User: The target is a DUF3783 domain-containing protein from Gemmiger, possibly just one domain of it: MKAHIVREPRCVLLWRVGADTPGYDALQRIARANKVQLRCVADGDLGALVGDLCAGRPAPDCAPLLAVPDTPALILSGMRHDNGELSAFLDTLKTAGFAVPVRCMVTPTNKSWTLAQLLMELAREHEAVTGKAEP

The starting design is a 72-residue minibinder: MSDIEFIFKRMMRLVFENFPVEDEKELKKGFKKIYKDRIDRYGENEKLKKVKEYFYKNLKEVLKEQEKYLHL

Predicted complex (target, then binder):
């Protein structure tokens, strides 16, 4: 039986990425061209499940008890990596001058994590690869 | 757990969650894409190079143990 890839809503959660981020206008244009919803997330969203945030479902506003990195990140949902769609989207952003280095795919595993858990896991990977904590 | 082992386990989970892997050809294709994502983010890196070497050395066993990586 062939493995089934679960489809998620087509969106990008934006952590510490907004109008003051270099290339933000290009991000908006490219997301619109690809029918990708951009959703800004903030400290009040840290306790929400990643899958709920991607779907635009209401989530409780909660204060974080954990220090999470302030490093900008894109959390990408609904674009397929196996057929090149995700790679093409990211390459288009890079060519247009939008360069946020922390990028994470939403998966069946991490859609059930809180946003805080996801951000901490990304920090763990960065430290393991580079030997340095994220700023 | 060593940094190499941690990185490898994370990358294999991403491969198996994002690519329909049924054989070695598909496993290698998925790994190459996930590896490229890491090189794009971190640049050339000795730990990533060692992870790649380990992957190709152990490819047949990784394929047989797919479920192990989905539950890490």

How does it sit?

Expert: All structures and binding effects here are computed rather than measured. The binder's three helices contact the target helix running through Glu121, Glu125, Ala128 and Val129. The end of binder helix 1 and the following loop reach target residues Met105, Thr107 to Thr109, His81 and Asp82. Each round is compared with the parent sequence, the best design so far.

User: The first round is E17W+K33L. Binder Glu17 hydrogen-bonds to target Thr107 and Thr109 and rests against Pro108, while binder Lys33 in helix 2 touches target His81. Does this hurt binding?

Expert: Yes, predicted binding is far worse, and no reliable complex emerges. Tryptophan cannot accept hydrogen bonds as a carboxylate does, which may matter, but the two mutations' effects cannot be separated.

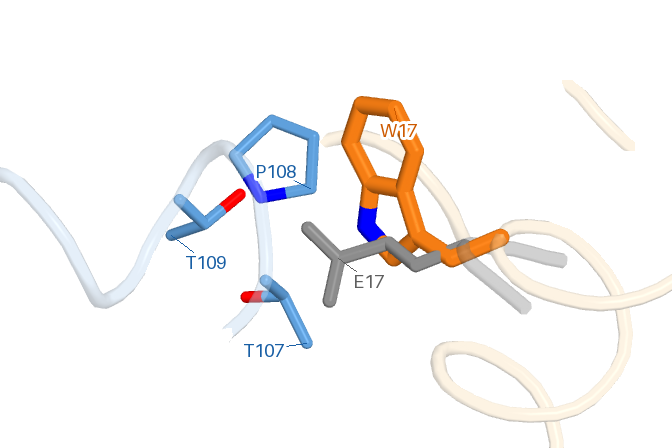
E17W beside target Thr107, Pro108 and Thr109, with the old side chain gray, the new one orange and target residues blue. Each close-up shows one of several predicted models, with close polar atoms joined by dashes; the text counts only contacts that most of the models share.

User: F6V+E17R replaces Glu17 along with binder Phe6, which lies against target Arg124 and Ala128 from helix 1. Does it lose or gain affinity?

Expert: It loses a great deal of predicted affinity, and its placement is uncertain. Valine covers less surface than phenylalanine, and arginine puts a hydrogen-bond donor where an acceptor was. Either could be responsible.

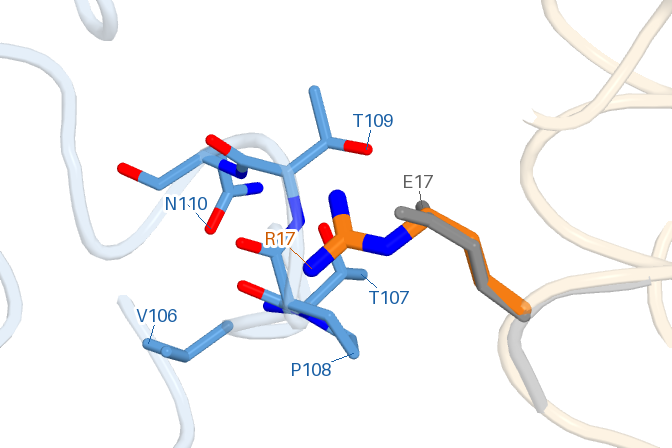
E17R overlaid on the parent's pose, near target Val106 through Asn110.

User: F6R+K33Y changes the ring on target Arg124 and Ala128 and the lysine on target His81. Is it a downgrade?

Expert: Yes, a large predicted downgrade, with no dependable binding geometry. Binder Arg6 might be repelled by target Arg124, or the bulky Tyr33 might fit poorly.

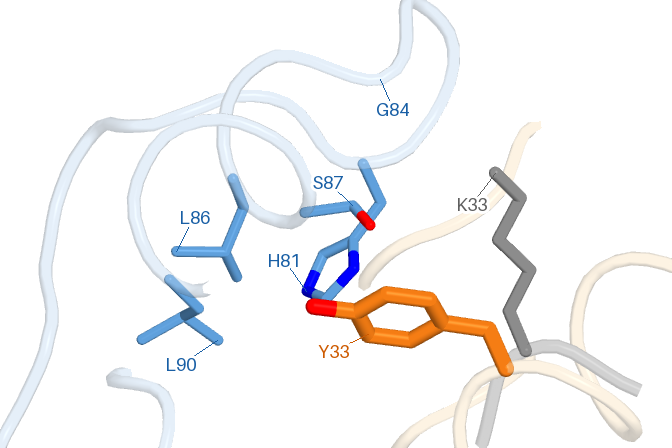
K33Y with target His81, Gly84, Leu86, Ser87 and Leu90.

User: Binder Leu48, in helix 3, rests on target Val129. How would L48M change the interaction?

Expert: It is predicted to weaken it. Met48 still touches Val129, but binder Arg10 and Arg41 both lose their salt bridges to target Glu125, and Arg10 ends up near the like charge of target Arg124. Swapping branched leucine for flexible methionine may shift the helices enough to disturb these pairings.

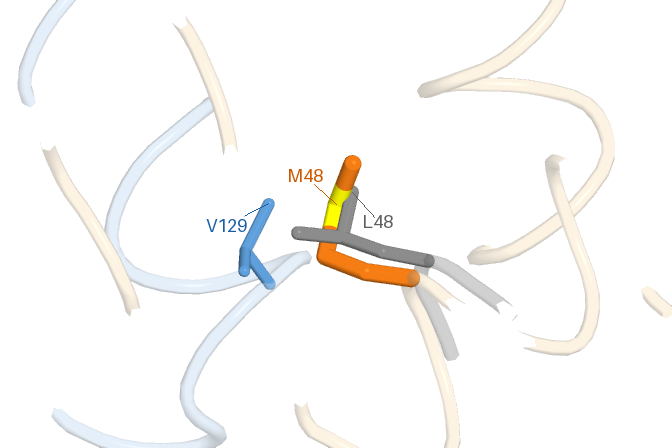
L48M next to target Val129.

User: Binder Tyr42, in helix 2, hydrogen-bonds to target Glu125 and also lies against His126, Val129 and Thr130. Does Y42M undermine what the parent sequence does well?

Expert: Yes, modelled binding falls sharply, and the binder has no clear position. Methionine offers neither a hydroxyl nor a flat ring, so it probably gives up both the hydrogen bond and the broad contact.

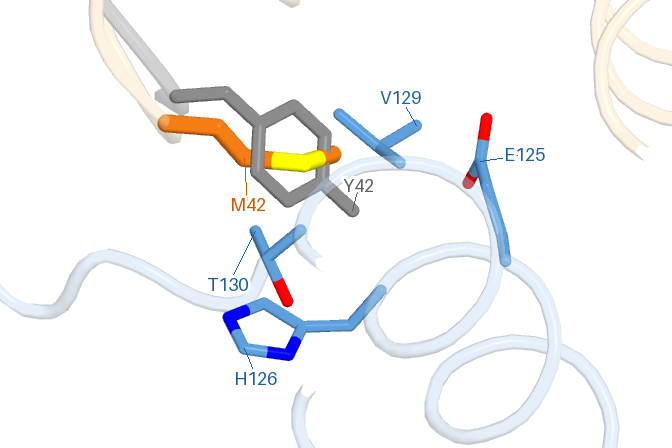
Y42M among target Glu125, His126, Val129 and Thr130.

User: Binder Asp3, near the start of helix 1, touches target Ala128. True or false: D3F strengthens binding.

Expert: False; predicted binding gets much weaker, with no trustworthy arrangement of the chains. That modest contact does not explain so large a loss. Aspartate often stabilizes a helix's first turn, so the cause could lie within the binder.

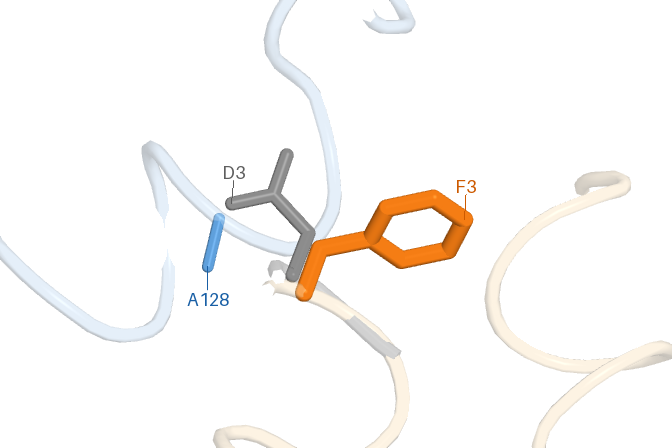
D3F beside target Ala128.

User: Next is I7E+E22I. Binder Ile7 in helix 1 sits on target Ala128 and Val129, and binder Glu22, in a loop, touches target Lys2. Do these mutations hurt?

Expert: Yes, severely in the prediction, which settles on no convincing complex. Pressing a charge against two nonpolar side chains is a plausible cause, though removing the acid near target Lys2 could contribute.

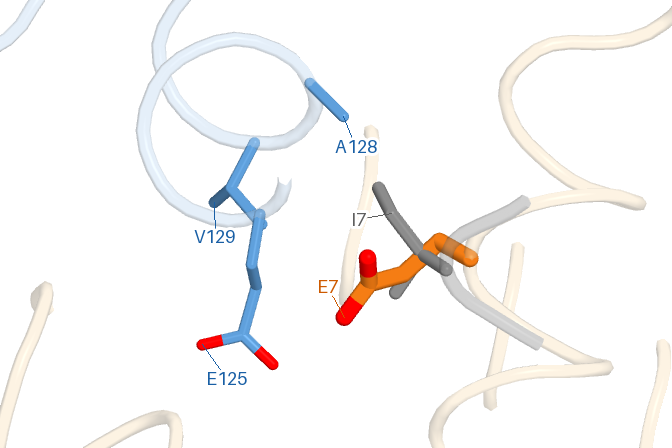
I7E overlaid on the parent's pose, with target Glu125, Ala128 and Val129.

User: Binder Phe19, in the loop after helix 1, leans on target His81 and Asp82. Does F19L lose or gain affinity?

Expert: It is expected to lose heavily, and its docking is unresolved. Leucine is also hydrophobic, so the size or flat shape of phenylalanine seems to matter here.

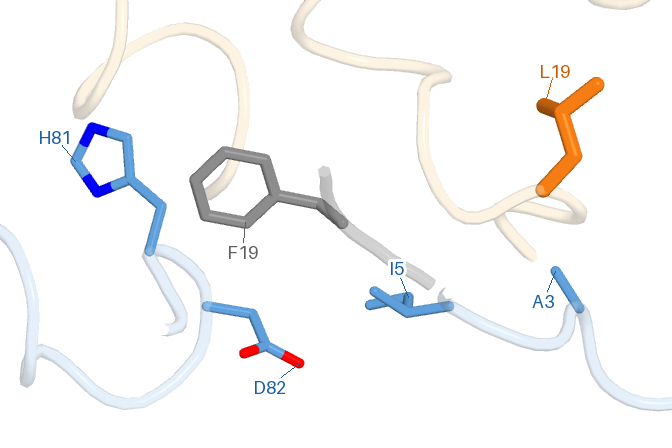
F19L overlaid on the parent's pose, near target Ala3, Ile5, His81 and Asp82.

User: F19H+R41W changes that same ring, plus binder Arg41 in helix 2, which touches target Pro101 and Val102 and forms salt bridges with Glu125 and Glu134. Should it count as a downgrade?

Expert: Yes, a steep computed downgrade, without a credible bound structure. Histidine is smaller and more polar than phenylalanine, and tryptophan cannot form salt bridges. Both may be costly.

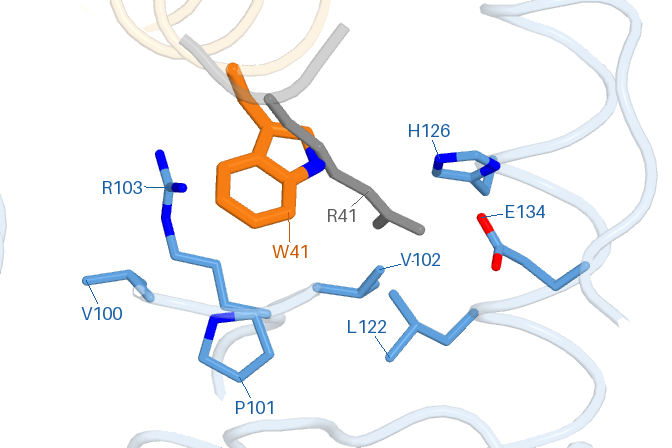
R41W with target Val100 through Arg103, Leu122, His126 and Glu134.

User: How would E17L alone change things, given binder Glu17's hydrogen bonds to target Thr107 and Thr109?

Expert: It would greatly weaken predicted binding, leaving the binder's placement in doubt. Leucine cannot accept hydrogen bonds from the threonine hydroxyls or the Thr109 backbone. This single mutation suggests that losing the carboxylate could also account for the rounds with tryptophan and arginine here.

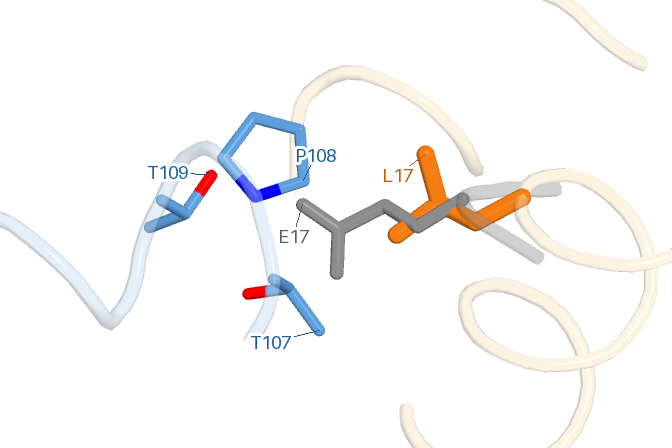
E17L facing target Thr107, Pro108 and Thr109.

User: N18D+Y42L alters binder Asn18, which touches target Met105 from the end of helix 1, and Tyr42, which bonds to target Glu125 and covers Val129. Does it undermine the parent sequence?

Expert: Yes, predicted binding drops steeply, and no well-defined complex forms. Leucine, like methionine, lacks tyrosine's ring and hydroxyl, which may be explanation enough. The effect of binder Asp18 remains unknown.

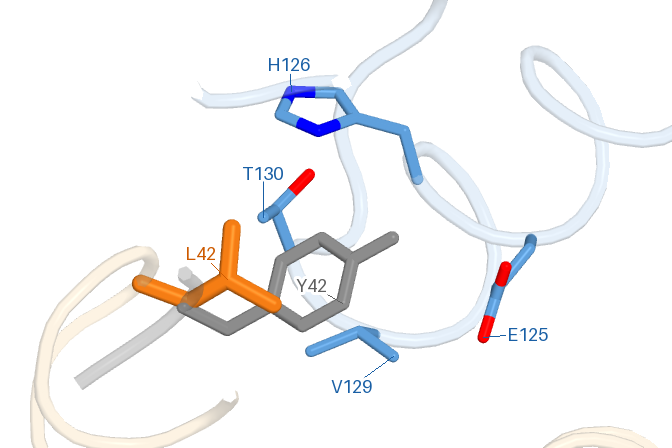
Y42L among target Glu125, His126, Val129 and Thr130.

User: I7F+R41Y replaces the isoleucine on target Ala128 and Val129 and the arginine paired with target Glu125 and Glu134. True or false: it strengthens binding.

Expert: False; computed binding is far weaker, and the orientation is unreliable. Binder Phe7 may crowd its site, while Tyr41, like tryptophan earlier, removes a positive charge. Neither is tested alone.

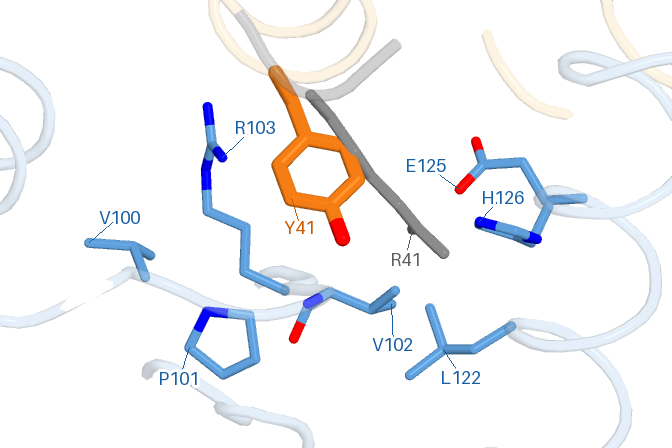
R41Y with target Val100 through Arg103, Leu122, Glu125 and His126.

User: N18S shortens the binder residue that touches target Met105. Does that hurt binding?

Expert: No, it is predicted to help, and this variant becomes the parent sequence. Binder Ser18 only grazes target His81, Asp82 and Met105, so new contacts do not explain the gain. Perhaps a smaller side chain lets its neighbors settle more comfortably.

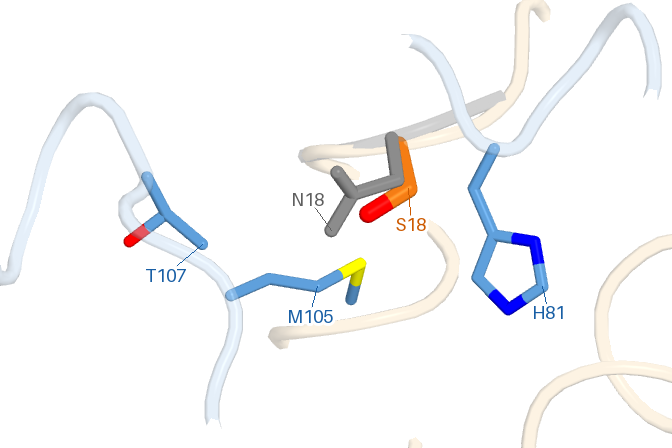
N18S near target His81, Met105 and Thr107.

User: Now R10K+N45R, on top of N18S. Binder Arg10 in helix 1 forms salt bridges with target Glu121 and Glu125, and Asn45, in the loop before helix 3, hydrogen-bonds to the backbone of target Val129. Is affinity lost or gained?

Expert: It gains predicted affinity, and both mutations join the parent sequence. Binder Lys10 keeps both salt bridges, while Arg45 trades the backbone hydrogen bond for contact with target Val129 and Thr130. Arginine's long chain may cover that helix end better, but neither mutation can take the credit alone.

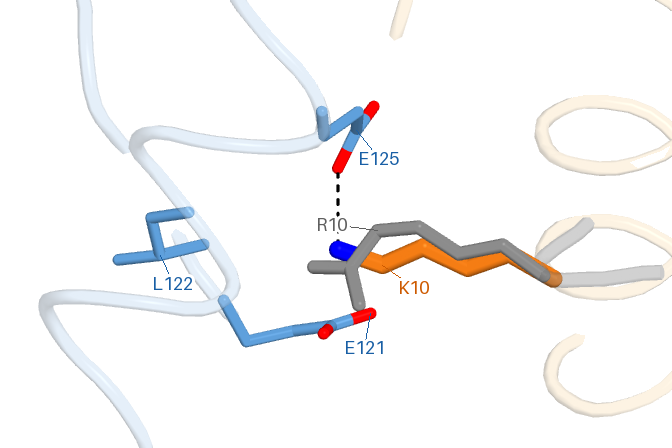
R10K with target Glu121, Leu122 and Glu125.

User: Consider R13M+R38Y. In the current parent sequence, binder Arg13 in helix 1 lies against target Thr109, and Arg38 in helix 2 forms a salt bridge with target Glu125. Is this a downgrade?

Expert: Yes, a major predicted downgrade, with no firm placement on the target. Removing two positive charges near an acidic surface probably costs attraction, though each mutation's share is unclear.

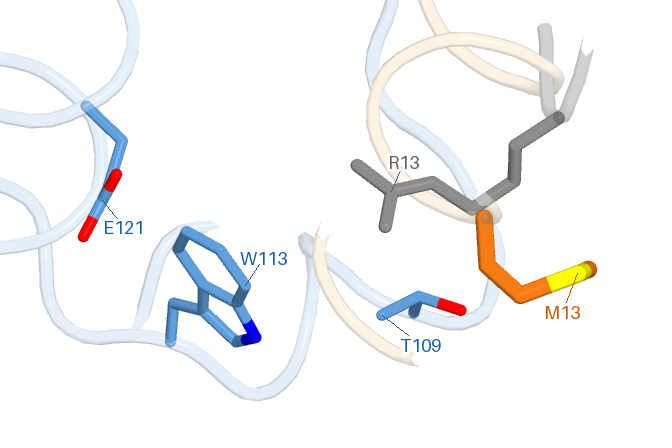
R13M near target Thr109, Trp113 and Glu121.

User: How would R45V+L70Q change the interaction? Binder Arg45 covers target Val129 and Thr130, while Leu70 in helix 3 has no consistent target contact.

Expert: It is expected to weaken it. Binder Val45 merely brushes target Val129, and Gln70 makes no lasting contact either. Binder Asp37 also exchanges its hydrogen bond to target His81 for a salt bridge with Arg103. Valine's short reach is a likely cause, although L70Q could affect the binder's fold.

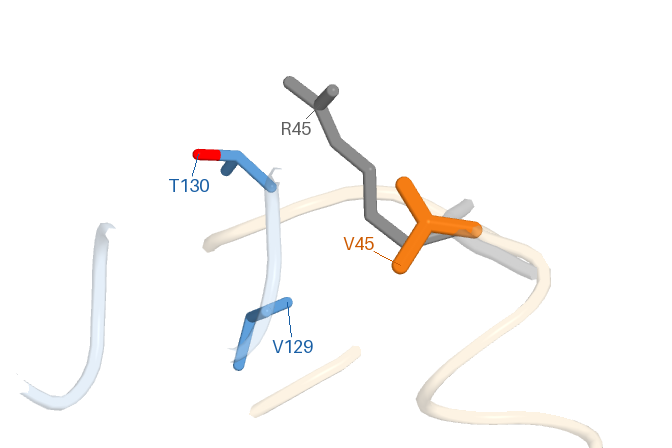
R45V beside target Val129 and Thr130.

User: Which design is best overall?

Expert: The one carrying R10K+N18S+N45R, which is predicted to bind far better than the start and has a confidently modelled interface: MSDIEFIFKKMMRLVFESFPVEDEKELKKGFKKIYKDRIDRYGEREKLKKVKEYFYKNLKEVLKEQEKYLHL

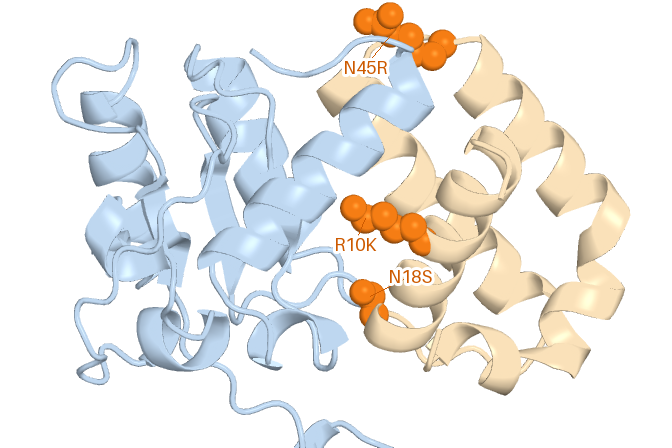
The whole final complex, with the target pale blue, the binder pale orange and side chains that differ from the start as orange spheres.

User: What does this target want from a binder?

Expert: The predictions favor positive charge around target Glu125, supplied by binder Lys10, Arg38 and Arg41, with Lys10 also reaching target Glu121. Binder Tyr42 adds a hydrogen bond to Glu125 and a ring across the target helix. Next to it, target Ala128 and Val129 suit the nonpolar cover of binder Phe6, Ile7 and Leu48, with a long side chain at binder position 45 extending to target Thr130.

At the other end, the predictions favor binder Glu17 as a hydrogen-bond acceptor for target Thr107 and Thr109, a small serine at binder position 18, and Phe19 against target His81 and Asp82.

Single mutations argue against aliphatic replacements for binder Glu17, Phe19 or Tyr42, methionine at position 48 and phenylalanine at position 3. Swapping the binder's interface arginines for uncharged residues, or putting charges at positions 6 or 7, also looks unfavorable, though that evidence comes only from paired mutations.